Interviewer: The target is the putative pre-16S rRNA nuclease from a Candidatus Saccharibacteria bacterium.

Target sequence: MASTTMQTQINNIFGLDVGNKRVGIAMANTLARLSSPHITLVRDEEFWSKLDNLISEEMVSVLVVGLPRNLDGEDTAQTLATREFVAELKEHFSGEIVMQDEALTSIKAEQELSSRKTQFSKADIDSLAATYILDDYLNEMARG

Starting minibinder sequence: MTDEEREEQRRRNAKFVAIIRRQVGAALDLMRERPELVTPEQARGLFEAVDEFAELLAEELAAQ

Here is the predicted structure of the unmutated complex.
Amino acid sequence: MASTTMQTQINNIFGLDVGNKRVGIAMANTLARLSSPHITLVRDEEFWSKLDNLISEEMVSVLVVGLPRNLDGEDTAQTLATREFVAELKEHFSGEIVMQDEALTSIKAEQELSSRKTQFSKADIDSLAATYILDDYLNEMARG
Amino acid sequence: MTDEEREEQRRRNAKFVAIIRRQVGAALDLMRERPELVTPEQARGLFEAVDEFAELLAEELAAQ
Repeated sequence: MASTTMQTQINNIFGLDVGNKRVGIAMANTLARLSSPHITLVRDEEFWSKLDNLISEEMVSVLVVGLPRNLDGEDTAQTLATREFVAELKEHFSGEIVMQDEALTSIKAEQELSSRKTQFSKADIDSLAATYILDDYLNEMARG
Repeated sequence: MTDEEREEQRRRNAKFVAIIRRQVGAALDLMRERPELVTPEQARGLFEAVDEFAELLAEELAAQ
């Protein structure tokens, strides 16, 4: 059932797969609950201004950041780097930031792209991995 | 509300609807072109979302 207030209940969401050199971005909204790859940004001197612009242009209200841990659930160097990224992200984004536990998303993305027998780049892996992060969040939110 | 405030709200609403339209379209394209990336549950949810988006679009058009 739809209503005239549905616009105020729909959030536009980025999912972020944070790496050392690049951030893979996926996009979804709470209406469709199926994400798609959006873009991969290089973490250069213009990264924050580009991210700010994307957030503004897409009217994003929620950022979902993948938090990688090893299979034993312990923090790694990448986990700590991601936490540092989120600390800096909070200086640039005043909306809701959610950290979503993830494991093996880059491996899953690479295996998936390899199975398609087409050429793919590291950026393709990053943005696809971001979709796994965001879809997991959306599925957990729908359950409740 | 002033005329300027009403006009700005209309612009923001139109922009929001356009963003949702593009996202729903991208999800539909993904399902058609890359079905291996979409679960049956996600596919069913997407068709429900299309129906709800039609309601959103109808509200935008009625507001013009």

Designer: All structures and binding effects here are computational predictions, with no experimental measurements behind them.

Interviewer: The first round changes the binder's glutamine 42 to phenylalanine. What happens?

Designer: It scores far below the starting design, which stays the parent, our running best. Gln42, on the second helix, rests against the target's Leu34. An aromatic ring might seem a good partner for leucine, but the variant has no reliable pose, so the cause is unclear.

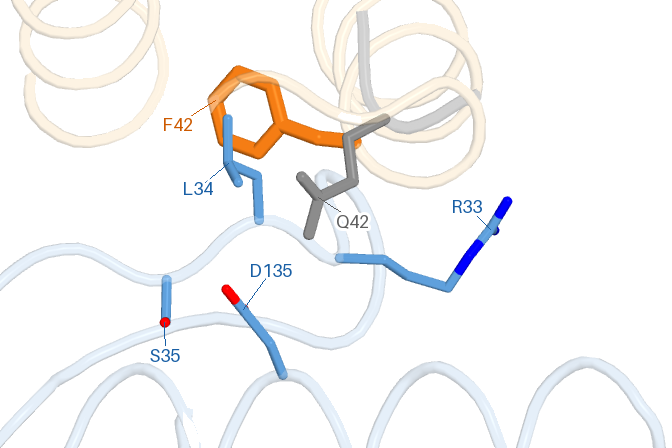
Glutamine 42 to phenylalanine on the parent's pose, near target Arg33, Leu34 and Ser35, with the old side chain gray, the new orange and target residues blue. Each close-up shows one of several predicted models, with close polar atoms joined by dashes; only those that persist from model to model count as bonds in the text.

Interviewer: What about leucine 30 to serine, arginine 34 to tryptophan, glutamate 36 to glutamine and phenylalanine 53 to leucine?

Designer: That ranks worse, and the parent stays. The binder's Arg34 and Glu36 sit near like charges, the target's Arg116 and Glu112, while Leu30 and Phe53 only graze the surface. Removing repulsion sounds helpful, but no dependable pose emerges to show which replacement hurts.

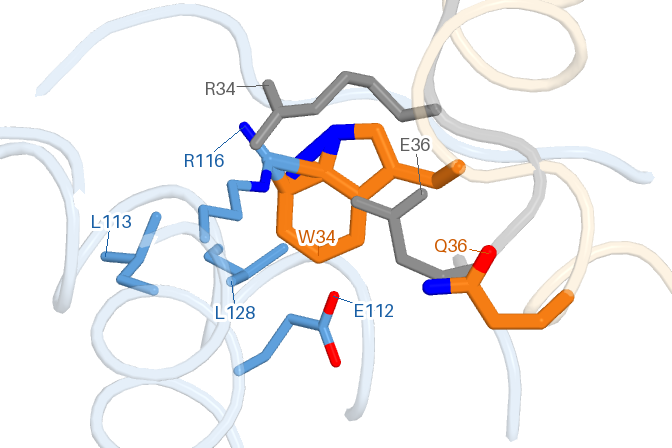
Arginine 34 to tryptophan and glutamate 36 to glutamine, with target Glu112 and Arg116.

Interviewer: And valine 24 to isoleucine with arginine 34 to glutamate?

Designer: The pair scores above the parent and replaces it. Binder position 34, at the end of the first helix, now forms a salt bridge with the target's Arg116 where like charges met before. Ile24 makes only slight contact, and binder Gln23 gains a hydrogen bond to target Asn12. The charge reversal plausibly helps, though it isn't isolated.

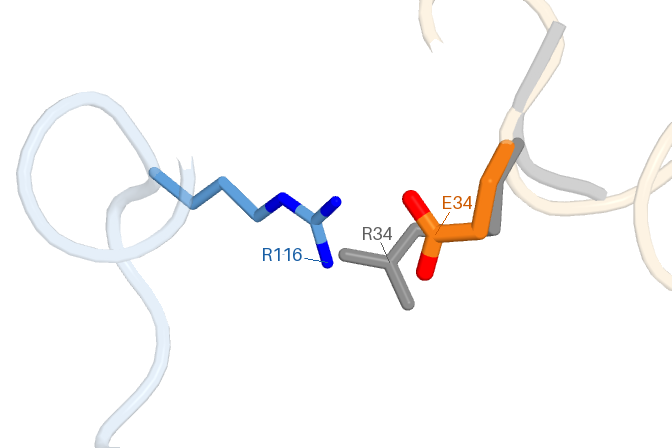
Arginine 34 to glutamate, beside target Arg116.

Interviewer: Next come alanine 26 to asparagine, leucine 30 to histidine, glutamate 34 to arginine and glutamate 59 to arginine.

Designer: This design is superior by the score, and all four carry forward. His30 lies against the target's Ser36 and Pro37, whereas leucine only brushed Ser35. The restored Arg34 pairs with target Glu112, although still near Arg116, which now bridges to binder Glu33. So either charge at 34 can find a partner. Binder Gln23 trades some hydrogen bonds for new ones to the backbone of target Met27 and Leu34. Asn26 and Arg59 add little direct contact.

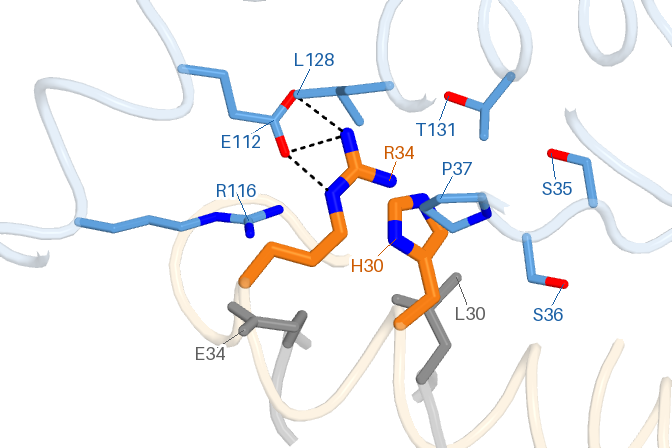
Leucine 30 to histidine and glutamate 34 to arginine, with target Ser36, Pro37, Glu112 and Arg116.

Interviewer: How do isoleucine 24 to valine and phenylalanine 53 to tyrosine fare?

Designer: They rank better, giving a new parent. On the second helix, Phe53 only skims the target's Leu31, while Tyr53 settles against Ile10. Binder Arg34 also gains a salt bridge to target Asp135. Residue 24 stays peripheral, so the tyrosine is the likelier contributor, but the two change together.

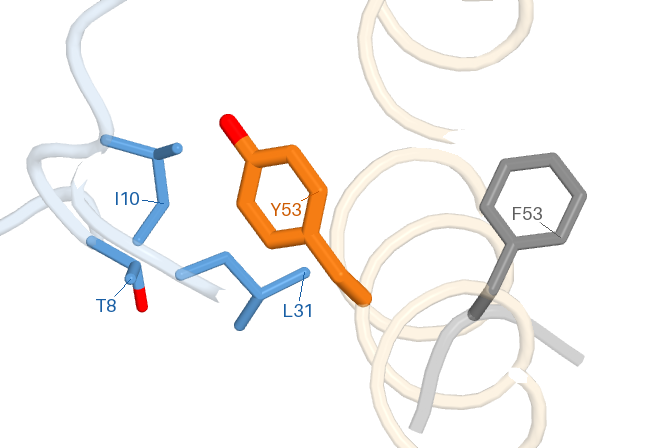
Phenylalanine 53 to tyrosine on the new pose, with target Thr8, Ile10 and Leu31.

Interviewer: What follows from leucine 28 to glutamine and glutamate 33 to glutamine?

Designer: The result is far inferior by the score, so neither is kept. Gln33 still hydrogen-bonds to the target's Arg116, but a neutral amide cannot preserve the salt bridge. Residue 28 makes no lasting target contact either way, though losing leucine might loosen the binder's own packing.

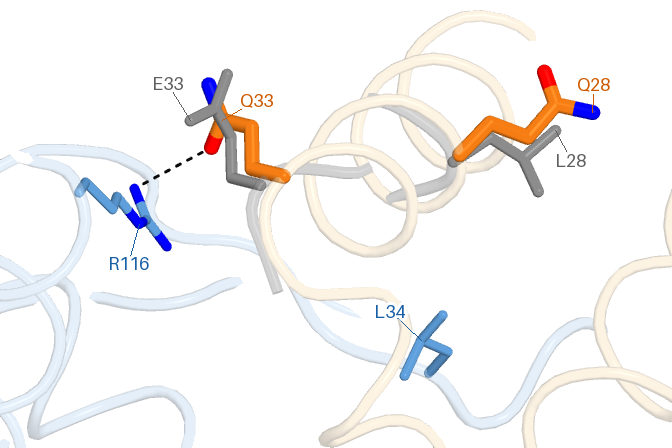
Glutamate 33 to glutamine and leucine 28 to glutamine, with target Leu34 and Arg116.

Interviewer: Take alanine 49 to valine with tyrosine 53 to phenylalanine.

Designer: That scores far below the parent and is dropped. Val49 reaches the target's Ala32, and Phe53 moves from Ile10 to Leu31. Meanwhile, binder Leu46 and Val50 lose their contacts with those same Ala32 and Leu31 side chains. The new packing may simply displace a better arrangement.

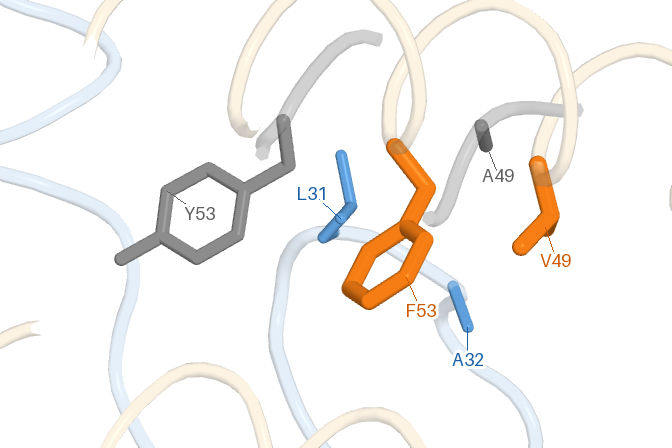
Tyrosine 53 to phenylalanine and alanine 49 to valine on the new pose, with target Leu31 and Ala32.

Interviewer: And leucine 46 to tryptophan with alanine 49 to valine?

Designer: It ranks far worse, leaving the parent unchanged. Leu46 sits against the target's Ala32, and Ala49 just reaches Leu31. Enlarging both could crowd this target loop, but without a credible pose that is only an inference.

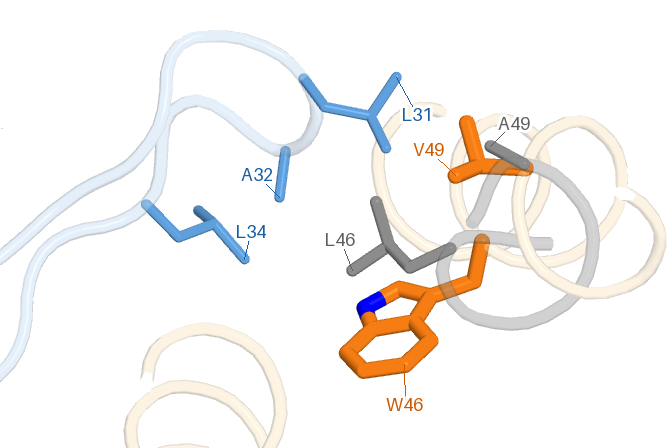
Leucine 46 to tryptophan and alanine 49 to valine on the parent's pose, with target Leu31, Ala32 and Leu34.

Interviewer: What about lysine 15 to tyrosine, phenylalanine 16 to tyrosine, arginine 22 to lysine and glutamine 23 to phenylalanine?

Designer: The set is far inferior by the score and is discarded. The binder adopts a different pose, with both tyrosines leaving the target's Met59, although Lys22 retains the salt bridge to Glu58. Gln23 hydrogen-bonds to the target's Asn29 and Ser36 and the backbone of Met27 and Leu34. Phe23 packs in that region, but its ring cannot supply those bonds, a likely cost.

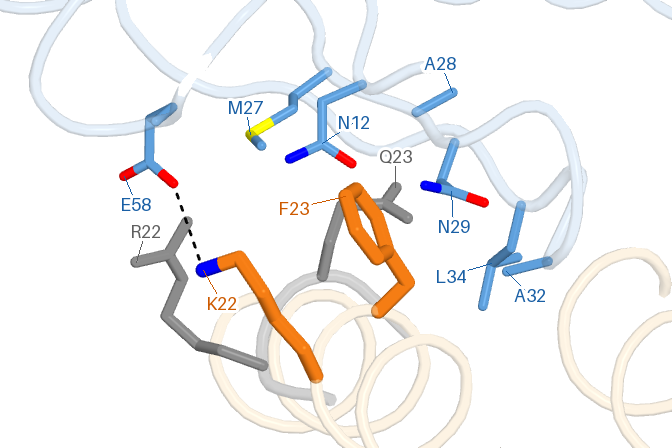
Glutamine 23 to phenylalanine and arginine 22 to lysine, with target Met27, Asn29, Leu34 and Glu58.

Interviewer: Now isoleucine 20 to valine and alanine 27 to phenylalanine.

Designer: They score far below the parent, which stands. The shorter Val20 hardly reaches the target's Asn29, and Phe27 meets Ala32 where alanine fitted against Leu34. The pose shifts, and binder Gln23 loses its hydrogen bonds to target Met27 and Asn29. Bulk at 27 may push the first helix out of place.

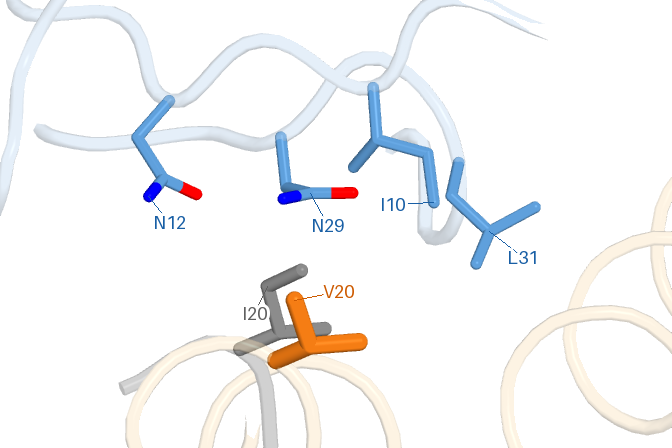
Isoleucine 20 to valine, with target Ile10, Asn29 and Leu31.

Interviewer: What does proline 35 to glycine do alone?

Designer: It ranks better and becomes the parent. Neither residue, in the loop between the binder's helices, holds a target contact, so contacts don't explain the gain. Glycine allows backbone angles that proline forbids, which might ease the turn.

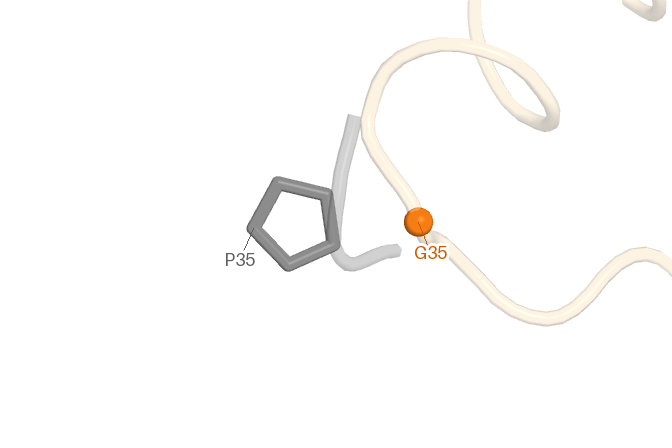
Proline 35 to glycine, with no target residue close enough to draw.

Interviewer: Then isoleucine 20 to valine, glutamine 23 to asparagine, asparagine 26 to aspartate and histidine 30 to phenylalanine?

Designer: This combination ranks far worse and isn't retained. Asn23 keeps an amide but is shorter, and it touches the target's Ser36 without any of glutamine's hydrogen bonds. Val20 moves from target Asn29 to Leu34, Asp26 has no stable contact, and Phe30 leaves Ser36 and Pro37 for the helix bearing Glu112 and Arg116. Reach at 23 may matter as much as polarity.

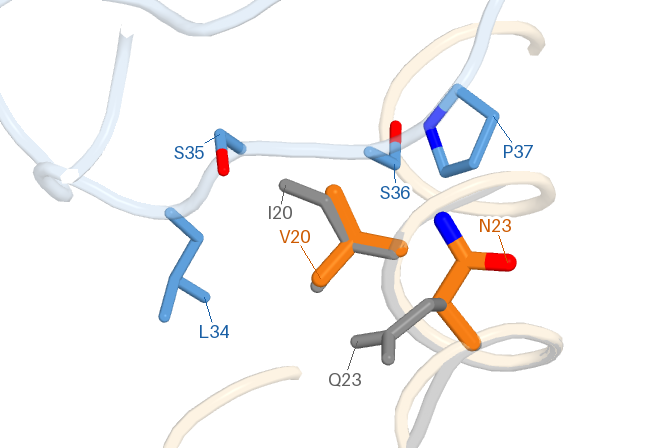
Glutamine 23 to asparagine and isoleucine 20 to valine on the new pose, with target Leu34, Ser36 and Pro37.

Interviewer: Consider isoleucine 20 to glutamine, glutamine 23 to alanine, histidine 30 to tyrosine and glutamate 33 to glutamine.

Designer: By the score it is far inferior, so the parent holds. Gln20 still meets the target's Asn29, and Tyr30 extends histidine's packing to Leu128 and Thr131. But Ala23 cannot make the hydrogen bonds, and Gln33 gives up the bridge to target Arg116. Those losses probably outweigh the added surface.

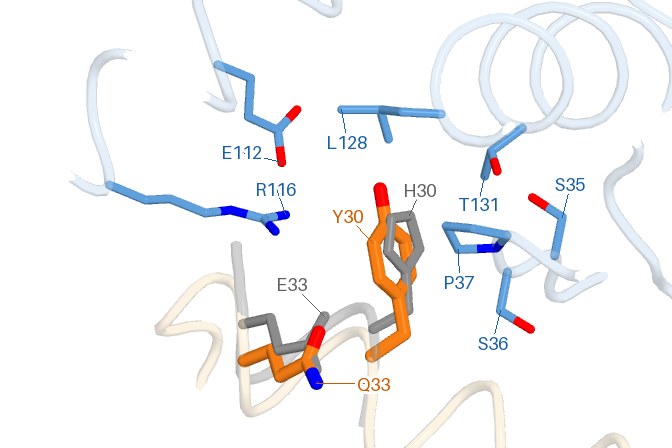
Histidine 30 to tyrosine and glutamate 33 to glutamine, with target Pro37, Arg116, Leu128 and Thr131.

Interviewer: How about lysine 15 to valine and glutamate 60 to lysine?

Designer: The variant scores far below the parent and is set aside. Lys15 lies against the target's Met59, while Glu60 has no regular partner there. Valine is shorter and less suited to a helix, but no trustworthy pose is available to confirm a cause.

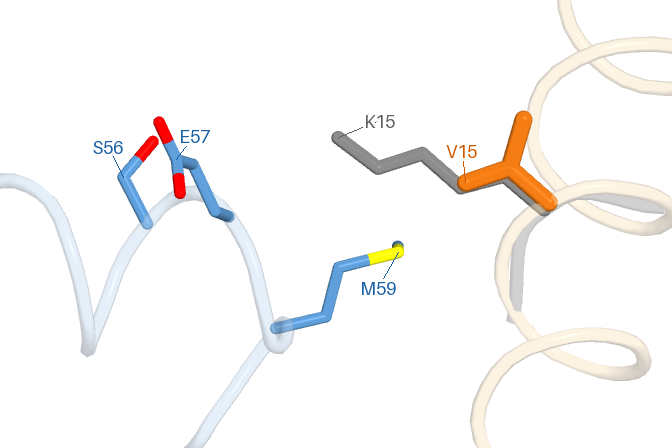
Lysine 15 to valine on the parent's pose, with target Ser56, Glu57 and Met59.

Interviewer: And arginine 22 to glutamate, histidine 30 to serine, arginine 34 to aspartate and alanine 49 to tyrosine?

Designer: They rank far worse, with no settled pose, and none is kept. Arg22 pairs with the target's Glu58, and Arg34 with Glu112 and Asp135, so acids there could turn attraction into repulsion. Glutamate at 34 did find target Arg116 earlier, before binder Glu33 took that role. Ser30 also removes a packing ring, and Tyr49 adds bulk near target Leu31.

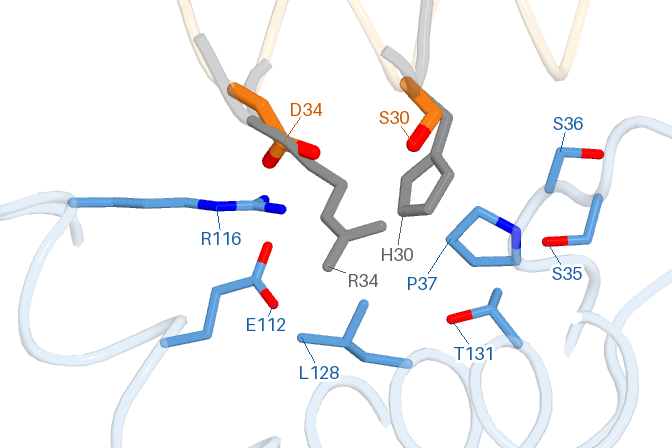
Histidine 30 to serine and arginine 34 to aspartate on the parent's pose, with target Pro37, Glu112 and Arg116.

Interviewer: What happens with arginine 34 to isoleucine and leucine 56 to valine?

Designer: The pair is far inferior by the score, and the parent remains. Isoleucine removes the like charge beside the target's Arg116, but cannot bridge to Glu112 or Asp135. Leu56 has no persistent target contact. The missing bridges are a reasonable suspect, though the pose is too uncertain to tell.

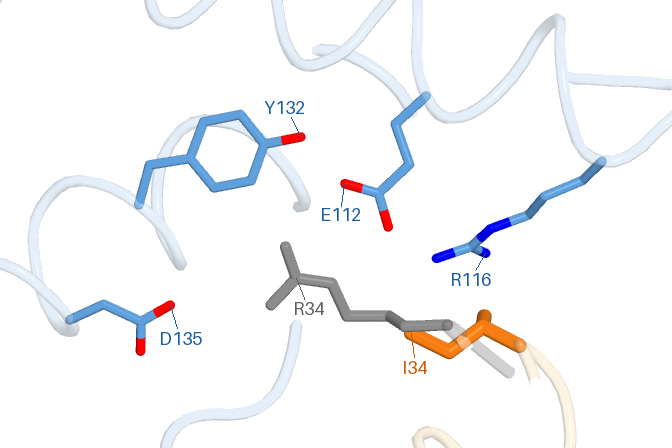
Arginine 34 to isoleucine on the parent's pose, with target Glu112, Arg116 and Asp135.

Interviewer: And phenylalanine 16 to glutamine?

Designer: It scores about level with the parent, which is kept. Phe16 packs against the target's Ile10, Asn12 and Met59. Gln16 maintains the Met59 contact and hydrogen-bonds to Asn12 and the Ile10 backbone, so polar bonds appear to compensate for the lost ring.

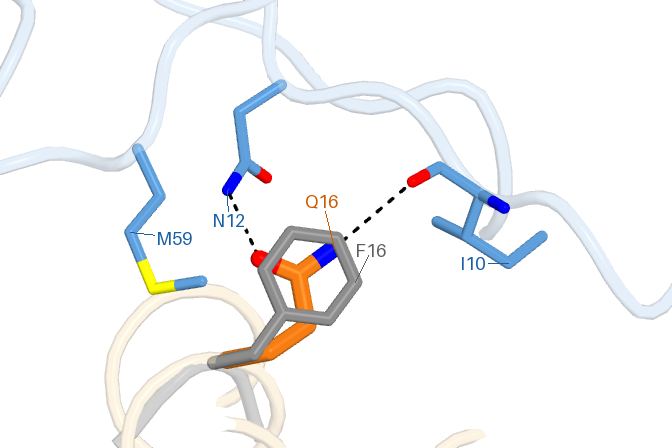
Phenylalanine 16 to glutamine, with target Ile10, Asn12 and Met59.

Interviewer: What about alanine 27 to aspartate with glutamate 60 to aspartate?

Designer: That ranks far worse and is not adopted. Asp27 loses alanine's contact with the target's Leu34, and residue 60 stays out of contact. The pose shifts, pulling binder Ile20 off target Asn29. A charge probably suits the leucine surface poorly.

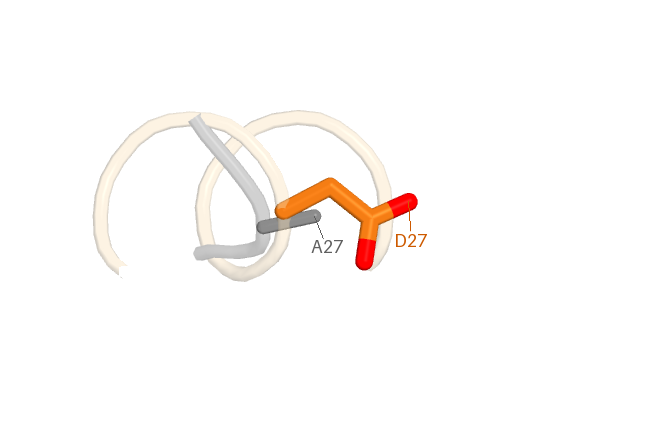
Alanine 27 to aspartate on the new pose, with no target residue close enough to draw.

Interviewer: Which design is best overall?

Designer: The one from round eleven, which scores far above the start and has a confidently predicted interface. It carries Asn26, His30, Gly35, Tyr53 and Arg59, with Val24 and Arg34 restored.

Final sequence: MTDEEREEQRRRNAKFVAIIRRQVGNALDHMRERGELVTPEQARGLFEAVDEYAELLARELAAQ

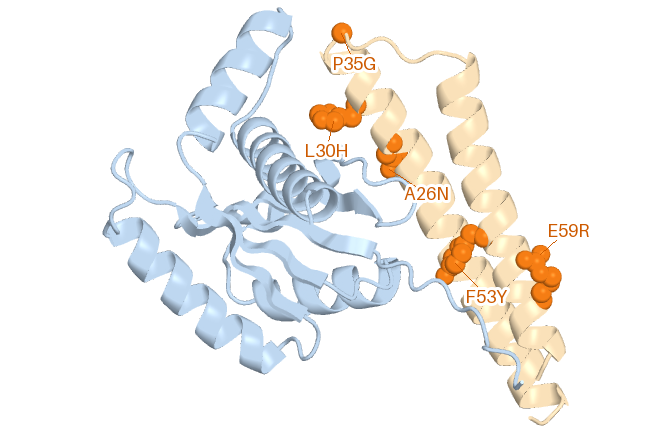
The final complex, target pale blue and binder pale orange, with side chains that differ from the start as orange spheres.

Interviewer: What does this target want from a binder?

Designer: The predictions favor a first helix centered on Gln23, whose long amide reaches the target's Asn29, Ser36 and nearby backbone. Around it, they favor Ile20 against target Asn29, small Ala27 and Met31 against Leu34, and His30 on Ser36 and Pro37. Lys15, Ile19 and either phenylalanine or glutamine at 16 cover the target's Met59.

Charges work best matched: binder Arg22 with target Glu58, Glu33 with Arg116, and Arg34 with Glu112 and Asp135. On the binder's second helix, Leu46, Val50 and Tyr53 provide packing against target Ala32, Leu31 and Ile10, and glycine is preferred at 35 in the connecting loop.

The predictions disfavor phenylalanine at 42 and, with less certainty because these replacements come in groups, replacing Gln23, removing salt bridges, bulk or charge at 27, and larger side chains at 46 and 49.